Client: The target is a DUF7666 domain-containing protein, with this sequence: MIAYKAFGPGLVCRNYQFEKGRNVTDKAKCAAGGFHCAEDPLDCLCYYQWNGKNEFWIVEAGGDIDEDGVDTRISCTELTTLAKLDEERYLMAAVAYMMQHPERTRNKVVDQGPFHVCRDKEPRATGKMNSWILLAREEMGEVREYVIAQVDGVKVRAGHEYGMSELREAVQA

The starting minibinder is: MSRRRVFLRLERDGSVLVLKAKKSNEPAVRATLALAEIIAEQLDGARIEEDEDDDLVEFALYFEE

Predicted structure:
Amino acid sequence: MIAYKAFGPGLVCRNYQFEKGRNVTDKAKCAAGGFHCAEDPLDCLCYYQWNGKNEFWIVEAGGDIDEDGVDTRISCTELTTLAKLDEERYLMAAVAYMMQHPERTRNKVVDQGPFHVCRDKEPRATGKMNSWILLAREEMGEVREYVIAQVDGVKVRAGHEYGMSELREAVQA
Amino acid sequence: MSRRRVFLRLERDGSVLVLKAKKSNEPAVRATLALAEIIAEQLDGARIEEDEDDDLVEFALYFEE
């Protein structure tokens, strides 16, 4: 299954050194029961800050998979790193999750690190210089359109609250 | 979980990762393709094949591990 994992620099999580590609563990050897990742990429921010040193990856979870049902966290015995995410691609992954799981109401509003996320009927957000905005417009609980933009101080102004139409026009200018 | 399942198949010359979206939900199809493209950018020899049935669009991502 597709999931997302935050790491410290160089694919380190706690005291475990991951490798690019496929990683395997015996569930009996892991004190908390295998490798941990999240189905919603925005849940990774609950565990690791986006600080320019931590790494956020698309991963595939396999082997024995266990879901705790509290948030989108899973544990697994096989984990394959697929792609490292920058800010823009992280928000692309976040909106992909929202569109595939409209029933999930977590992370509709996120203001952490460089990210300003708003999912709503009339989404609005304000960002500081160099931050990233995701606006996702929902209609009857489903995301129907989105805009991702970086605040560059030219097209997209810092400290200005944008709605969907204004942000889309700013990006296209 | 079953409607979100991704199937990784290892073929002789590479691996296959399949991402699925409901064909009737065009924004979800576009977002799923964007996700497949993000993965393909970082995997050597990666390519994406699109297929569909009555209900689903499928993006099969072929790559080498």
């Amino acid at each position: 299954m597709i999931a997302y994992k935050a790491f410290g620099p160089g694919l380190v999580c706690r005291n475990y050194q991951f490798e690019k590609g496929r990683n395997v563990t015996d569930k009996a050897k892991c004190a908390a029961g295998g490798f941990h990742c999240a189905e919603d990429p925005l849940d990774c921010l609950c565990y690791y800050q986006w600080n320019g040193k931590n790494e956020f990856w698309i991963v595939e979870a396999g082997g024995d998979i266990d879901e705790d049902g509290v948030d989108t966290r899973i544990s697994c015995t096989e984990l394959t790193t697929l792609a490292k995410l920058d800010e823009e691609r992280y928000l692309m992954a976040a909106v992909a999750y929202m569109m595939q799981h409209p029933e999930r109401t977590r992370n509709k509003v996120v203001d952490q690190g460089p990210f300003h996320v708003c999912r709503d009927k009339e989404p609005r957000a304000t960002g500081k210089m160099n931050s990233w905005i995701l606006l996702a417009r929902e209609e009857m609980g489903e995301v129907r359109e989105y805009v991702i933009a970086q605040v560059d101080g030219v097209k997209v102004r810092a400290g200005h609250e944008y709605g969907m139409s204004e942000l889309r026009e700013a990006v296209q200018a | 979980m079953s409607r979100r399942r991704v199937f990784l198949r290892l073929e002789r010359d590479g691996s296959v990762l399949v991402l699925k979206a409901k064909k009737s939900n065009e924004p979800a199809v576009r977002a799923t393709l964007a996700l497949a493209e993000i993965i393909a950018e970082q995997l050597d020899g990666a390519r994406i094949e699109e297929d569909e049935d009555d209900d689903l669009v499928e993006f099969a991502l072929y790559f080498e591990e």

Consultant: Every structure and binding effect discussed here is computed, not measured.

Client: The first step makes the binder replacements M1Q, I38E, Q42A and F63Y. On the target, Met1 grazes Glu67, Ile38 rests against Arg89 and Met92, and Phe63 meets Leu82. Gln42 contacts Ala83 and Lys84, hydrogen-bonding to the latter's backbone.

Consultant: Predicted affinity falls sharply, and no reliable complex emerges. Burying a charge at 38 or removing the hydrogen-bonding group at 42 could be responsible, but the replacements cannot be judged separately.

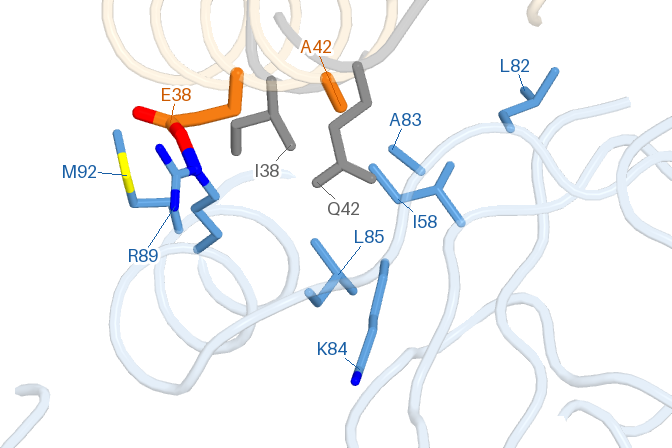
I38E and Q42A near target Ala83, Lys84, Arg89 and Met92, with old side chains gray, new ones orange and target residues blue. Dashes in these pictures mark polar contacts in a single prediction; the description keeps to bonds found in a majority of the models.

Client: Next come P27E, A34L, L43E and E65S. Pro27 lies against the target's Met99 and Arg144, Ala34 and Leu43 brush its Met92 and Leu82 respectively, and Glu65 has no lasting partner.

Consultant: This underperforms in silico. Leu34 reaches Met92, but Glu43 loses Leu82 and Ser65 stays unengaged. Glu27 keeps Met99 while approaching the target's Glu142, so repulsion may contribute.

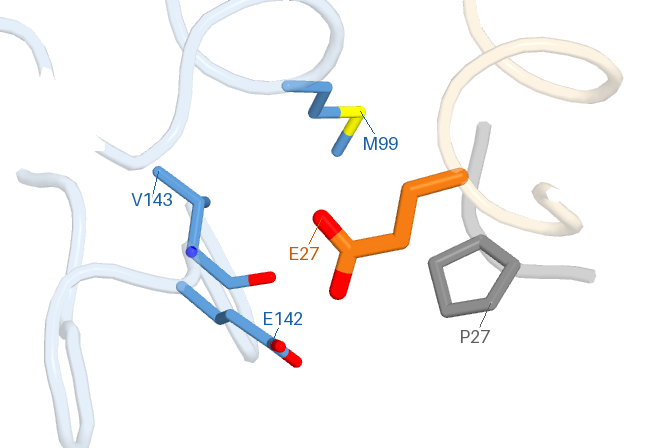
P27E near target Met99 and Glu142, with the old binder laid onto the new pose.

Client: What about P27E with L8P, L17K and Q42L? Pro27 and Gln42 have their original contacts. Leu8 and Leu17 skim the target's Glu60, and Leu17 also its Leu82.

Consultant: The set is predicted to be very harmful, leaving the binder's placement uncertain. Among other possibilities, proline may disrupt the first strand, since it lacks a backbone NH.

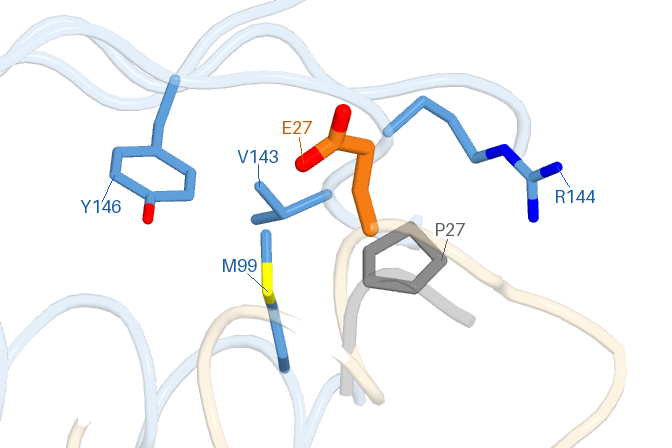
P27E with target Met99, Arg144 and Tyr146.

Client: And R4Q, L17V, A28P and E41N? Glu41 forms a salt bridge with the target's Arg89. The others touch the target lightly: Arg4 at Glu39, His101 and Arg104, Leu17 at Glu60 and Leu82, and Ala28 at Met99.

Consultant: Predicted affinity drops steeply, with no dependable pose. Asparagine cannot keep the salt bridge, and proline might strain the helix.

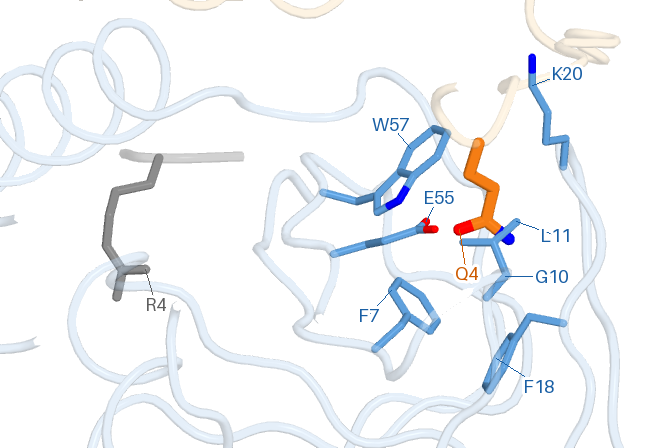
R4Q near target Lys20, Glu55 and Trp57, with the variant laid onto the earlier design's pose.

Client: Suppose Q42K comes alone, at the glutamine that contacts the target's Ala83 and bonds to its Lys84 backbone.

Consultant: It underperforms the baseline in silico. Lys42 retains Ala83 but loses both the packing and the hydrogen bond at Lys84. Glutamine's neutral amide probably suits that backbone better than a charged amine does.

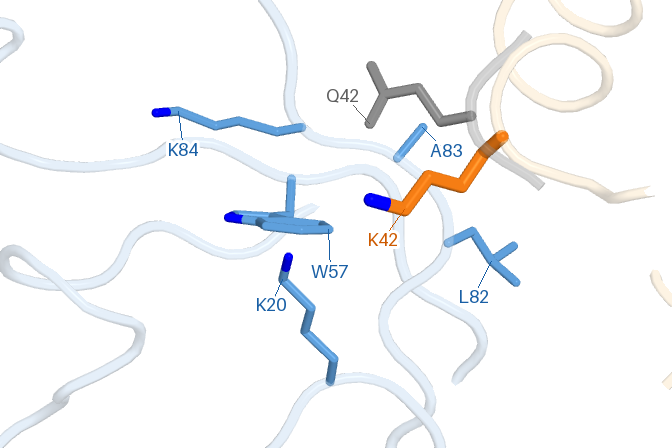
Q42K beside target Ala83 and Lys84.

Client: How about P27A alone, replacing the ring that sits against the target's Met99 and Arg144?

Consultant: Predicted affinity rises, and this becomes the baseline. Ala27 meets the target's Tyr146. Binder Ser24 gains a backbone hydrogen bond to target Arg144, and binder Asn25 settles against that arginine, although Lys22 brings a like charge close to it. A small, uncharged residue may let the preceding loop fit more closely.

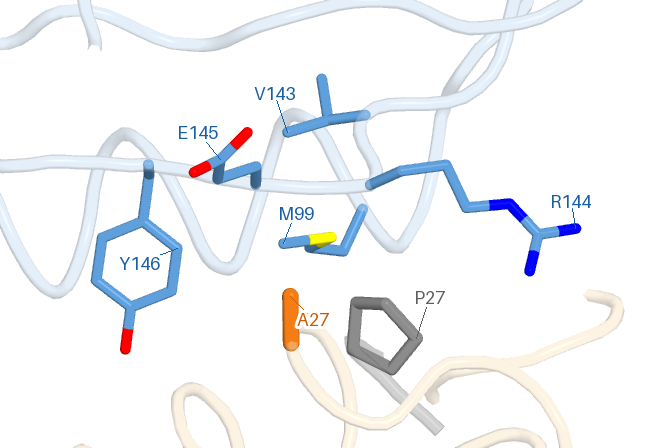
P27A with target Met99, Arg144 and Tyr146.

Client: Now K22Q, L35E, I38V and L43F. Lys22 pairs with the target's Glu142 while near its Arg144. Leu35 contacts its Ala93, Ile38 its Arg89 and Met92, and Leu43 its Leu82.

Consultant: In silico this does far worse, and its docking is unresolved. Glutamate at 35 would face a nonpolar patch, a plausible cost alongside the removed salt bridge.

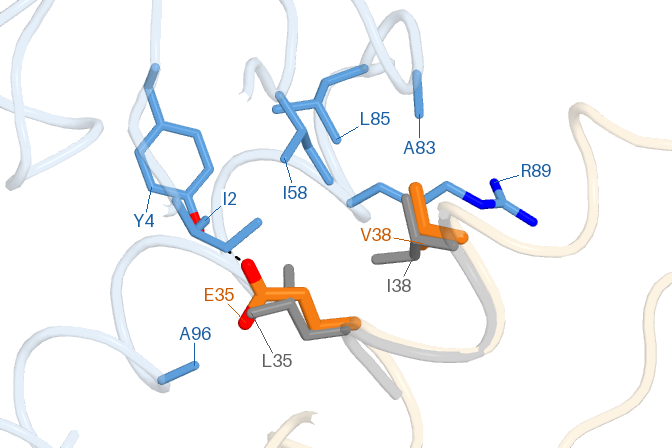
I38V and L35E near target Ile58, Arg89 and Ala96.

Client: The next step combines R4Y, L8T, I38D and E41Y. Arg4 grazes the target's Gln100 and Pro102, Leu8 leans on its Gln100, and Ile38 and Glu41 flank its Arg89.

Consultant: These are predicted to be strongly harmful together, yielding no trustworthy arrangement. Aspartate might seem suited to an arginine, but Ile38 also covers the target's Met92, which probably calls for a nonpolar neighbor. The Glu41 charge disappears too.

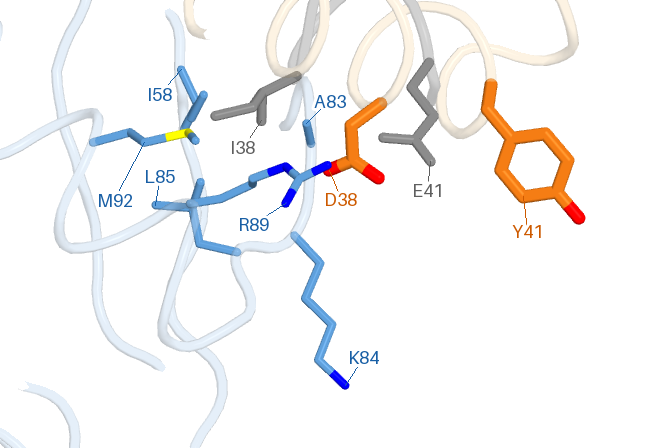
I38D and E41Y near target Arg89 and Met92.

Client: What of V6A, L10I, R30Q and L35M? Val6 has no steady partner. Leu10 contacts the target's Met1 and Ile2, Arg30 skims its Tyr146, and Leu35 meets its Ala93.

Consultant: The combination outperforms in silico, so all four enter the baseline. Met35 spreads across the target's Met92, Ala93 and Ala96. Ala6 reaches its Gln100, Ile10 keeps Ile2, and Gln30 still skims Tyr146. Target Met99 gains binder Ala31 and loses Ala28, while binder Lys22 leaves both its charged neighbors. Flexible methionine may fill the nonpolar patch better, though its share of the gain is unknown.

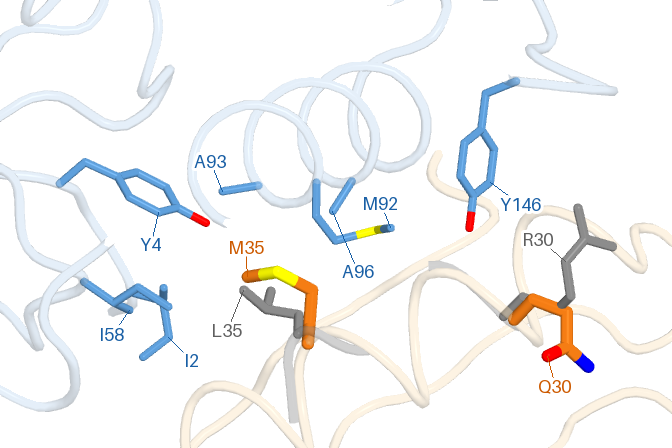
L35M and R30Q with target Met92, Ala93, Ala96 and Tyr146.

Client: Then R4N, S24W, N25D and Q42T? Arg4 brushes the target's Glu103. Ser24 makes a backbone hydrogen bond with its Arg144, while Asn25 and Gln42 bond to the backbone of its Val143 and Lys84 respectively.

Consultant: Predicted affinity plunges, and no convincing pose remains. Aspartate's side chain cannot donate a hydrogen bond, and threonine may be too short to stand in for glutamine.

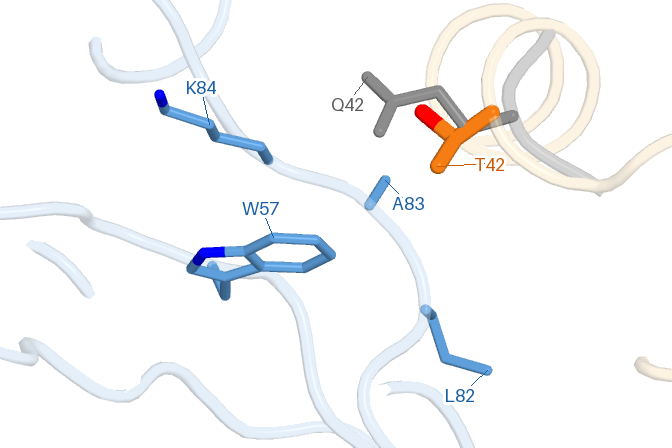
Q42T beside target Ala83 and Lys84.

Client: Consider A31V, where alanine faces the target's Met99 and Tyr146.

Consultant: It is predicted to be harmless but no real help, so the baseline stands. Val31 adds the target's Met92, Val95 and Ala96, while binder Met35 loses Met92. The neighbors may simply be trading the same surface.

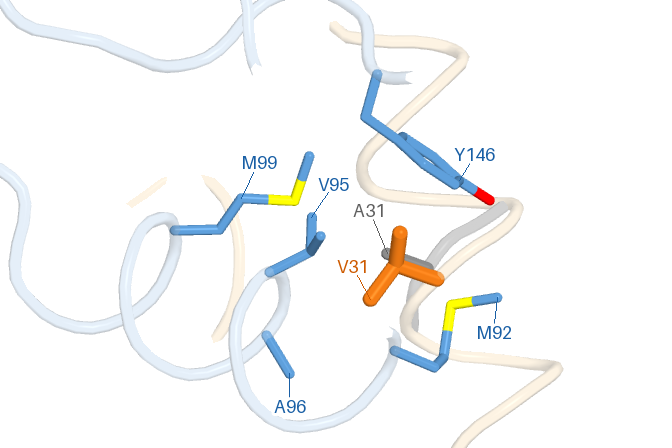
A31V among target Met92, Val95, Ala96, Met99 and Tyr146.

Client: And F7P? Binder Phe7 shares a backbone-to-backbone hydrogen bond with the target's Met99 and lies against its Glu142.

Consultant: This is predicted to be helpful and joins the baseline. The hydrogen bond goes, but Pro7 nestles against the target's Met99, Pro102 and Glu142, and binder Lys22 regains its salt bridge to Glu142. The compact ring may fit better and steady this loop.

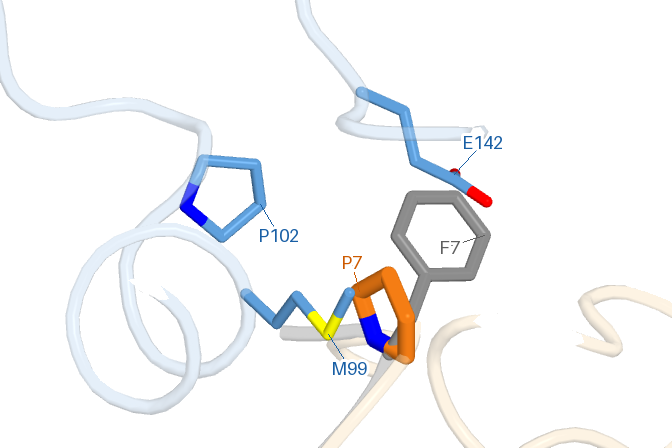
F7P with target Met99, Pro102 and Glu142.

Client: Take R4Q, I10G, R12N and N25D. Arg4 is now unengaged. Ile10 contacts the target's Ile2 and Gln100, Arg12 pairs with its Glu60, and Asn25 bonds to its Glu142 and Val143 backbone.

Consultant: The variant badly underperforms in silico and cannot be placed reliably. Asp25 would bring a negative charge toward Glu142, Gly10 offers no side chain for packing, and Asn12 cannot form a salt bridge. Any of these could matter.

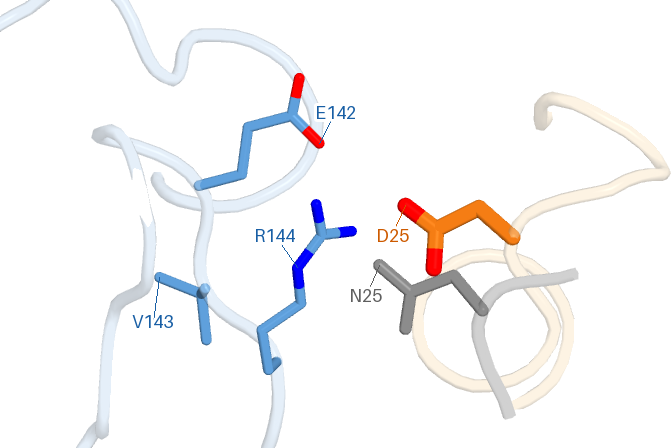
N25D near target Glu142, Val143 and Arg144.

Client: What does L43I do, given that Leu43 rests on the target's Leu82?

Consultant: Predicted affinity holds about level, and leucine stays. Ile43 keeps that contact, though binder Phe63 loses its own with Leu82. Either isomer seems to supply enough nonpolar surface.

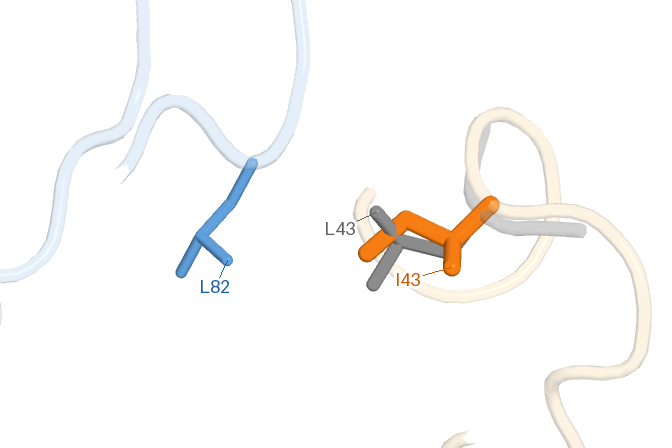
L43I beside target Leu82.

Client: And E65Q, at the terminal glutamate with no lasting target contact?

Consultant: It is predicted to be neutral and is not adopted. Gln65 is equally unengaged, which probably explains why the charge matters little.

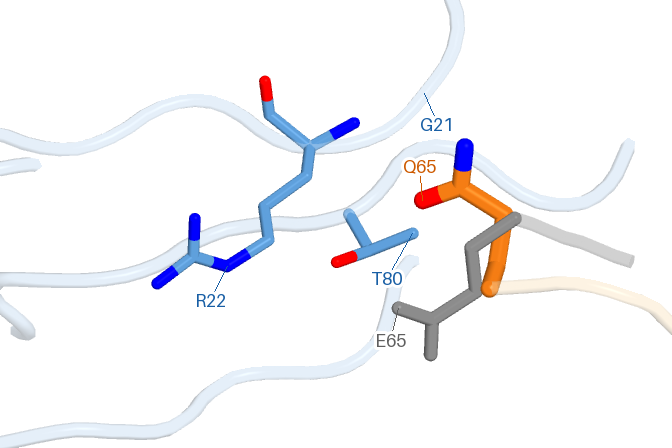
E65Q with target Gly21, Arg22 and Thr80.

Client: How do R12T, A34I, I39N and L43I fare? Arg12 pairs with the target's Glu60, Ala34 contacts its Met92, Ile39 its Ile58 and Leu82, and Leu43 also Leu82.

Consultant: Predicted affinity falls a long way. Thr12 trades the salt bridge for a hydrogen bond and packing at Glu60, and Ile34 keeps Met92. Asn39 only grazes the target's Ile58, Leu82 and Ala83, and Ile43 scarcely reaches Leu82. Binder Phe63 loses Leu82, and Pro7 loses target Pro102. Since L43I alone is harmless in silico, a polar residue at 39 and the missing salt bridge are likelier causes.

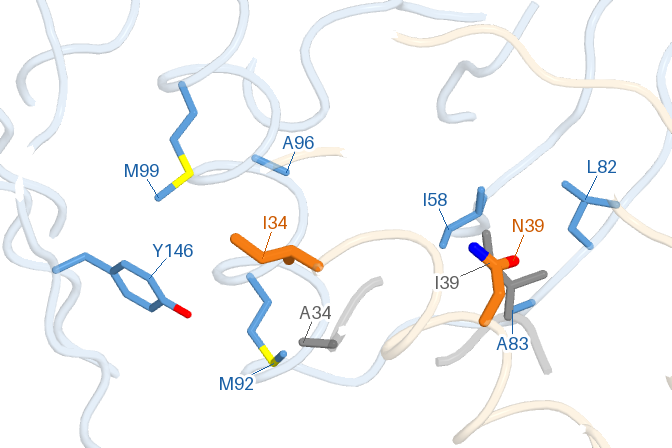
I39N and A34I near target Ile58, Leu82 and Met92.

Client: Which design comes out best overall?

Consultant: The baseline carrying V6A, F7P, L10I, P27A, R30Q and L35M. It far outperforms the start in silico, with a confidently modelled interface. Its sequence is: MSRRRAPLRIERDGSVLVLKAKKSNEAAVQATLAMAEIIAEQLDGARIEEDEDDDLVEFALYFEE

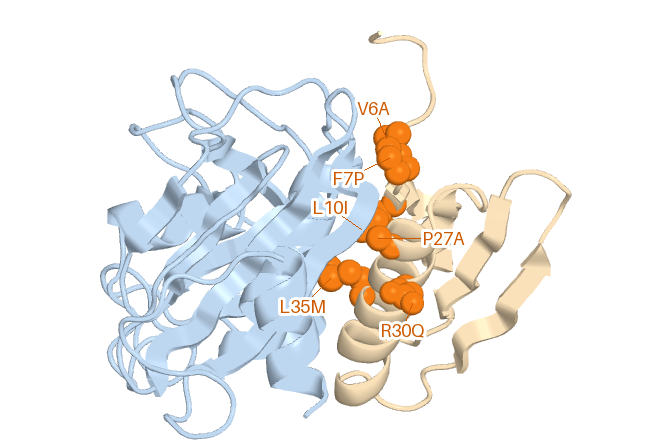
The whole final complex, target pale blue and binder pale orange, with side chains that differ from the start as orange spheres.

Client: So what does this target want from a binder?

Consultant: The predictions favor a nonpolar helix face. Binder Ala31, Ala34, Met35 and Ile38 cover the target's helix from Arg89 to Met99, while Ile39, Leu43 and Phe63 gather at its Leu82. Binder Leu8 meets target Ala96, Met99 and Gln100, and Ile10 and Leu17 meet its Ile2.

Around these, the models place charge pairs: binder Arg12 with target Glu60, Lys22 with Glu142, and Glu41 with Arg89. Binder Ser24 and Asn25 hydrogen-bond along target Glu142 to Arg144.

Single replacements give the clearest evidence, favoring proline at binder position 7, alanine at 27 and glutamine over lysine at 42. Valine at 31, isoleucine at 43 and glutamine at 65 make little predicted difference. The predictions discourage polar or charged residues at 35, 38 and 39, and acidic ones at 25 or 27 near the target's Glu142, though those warnings rest on combined replacements.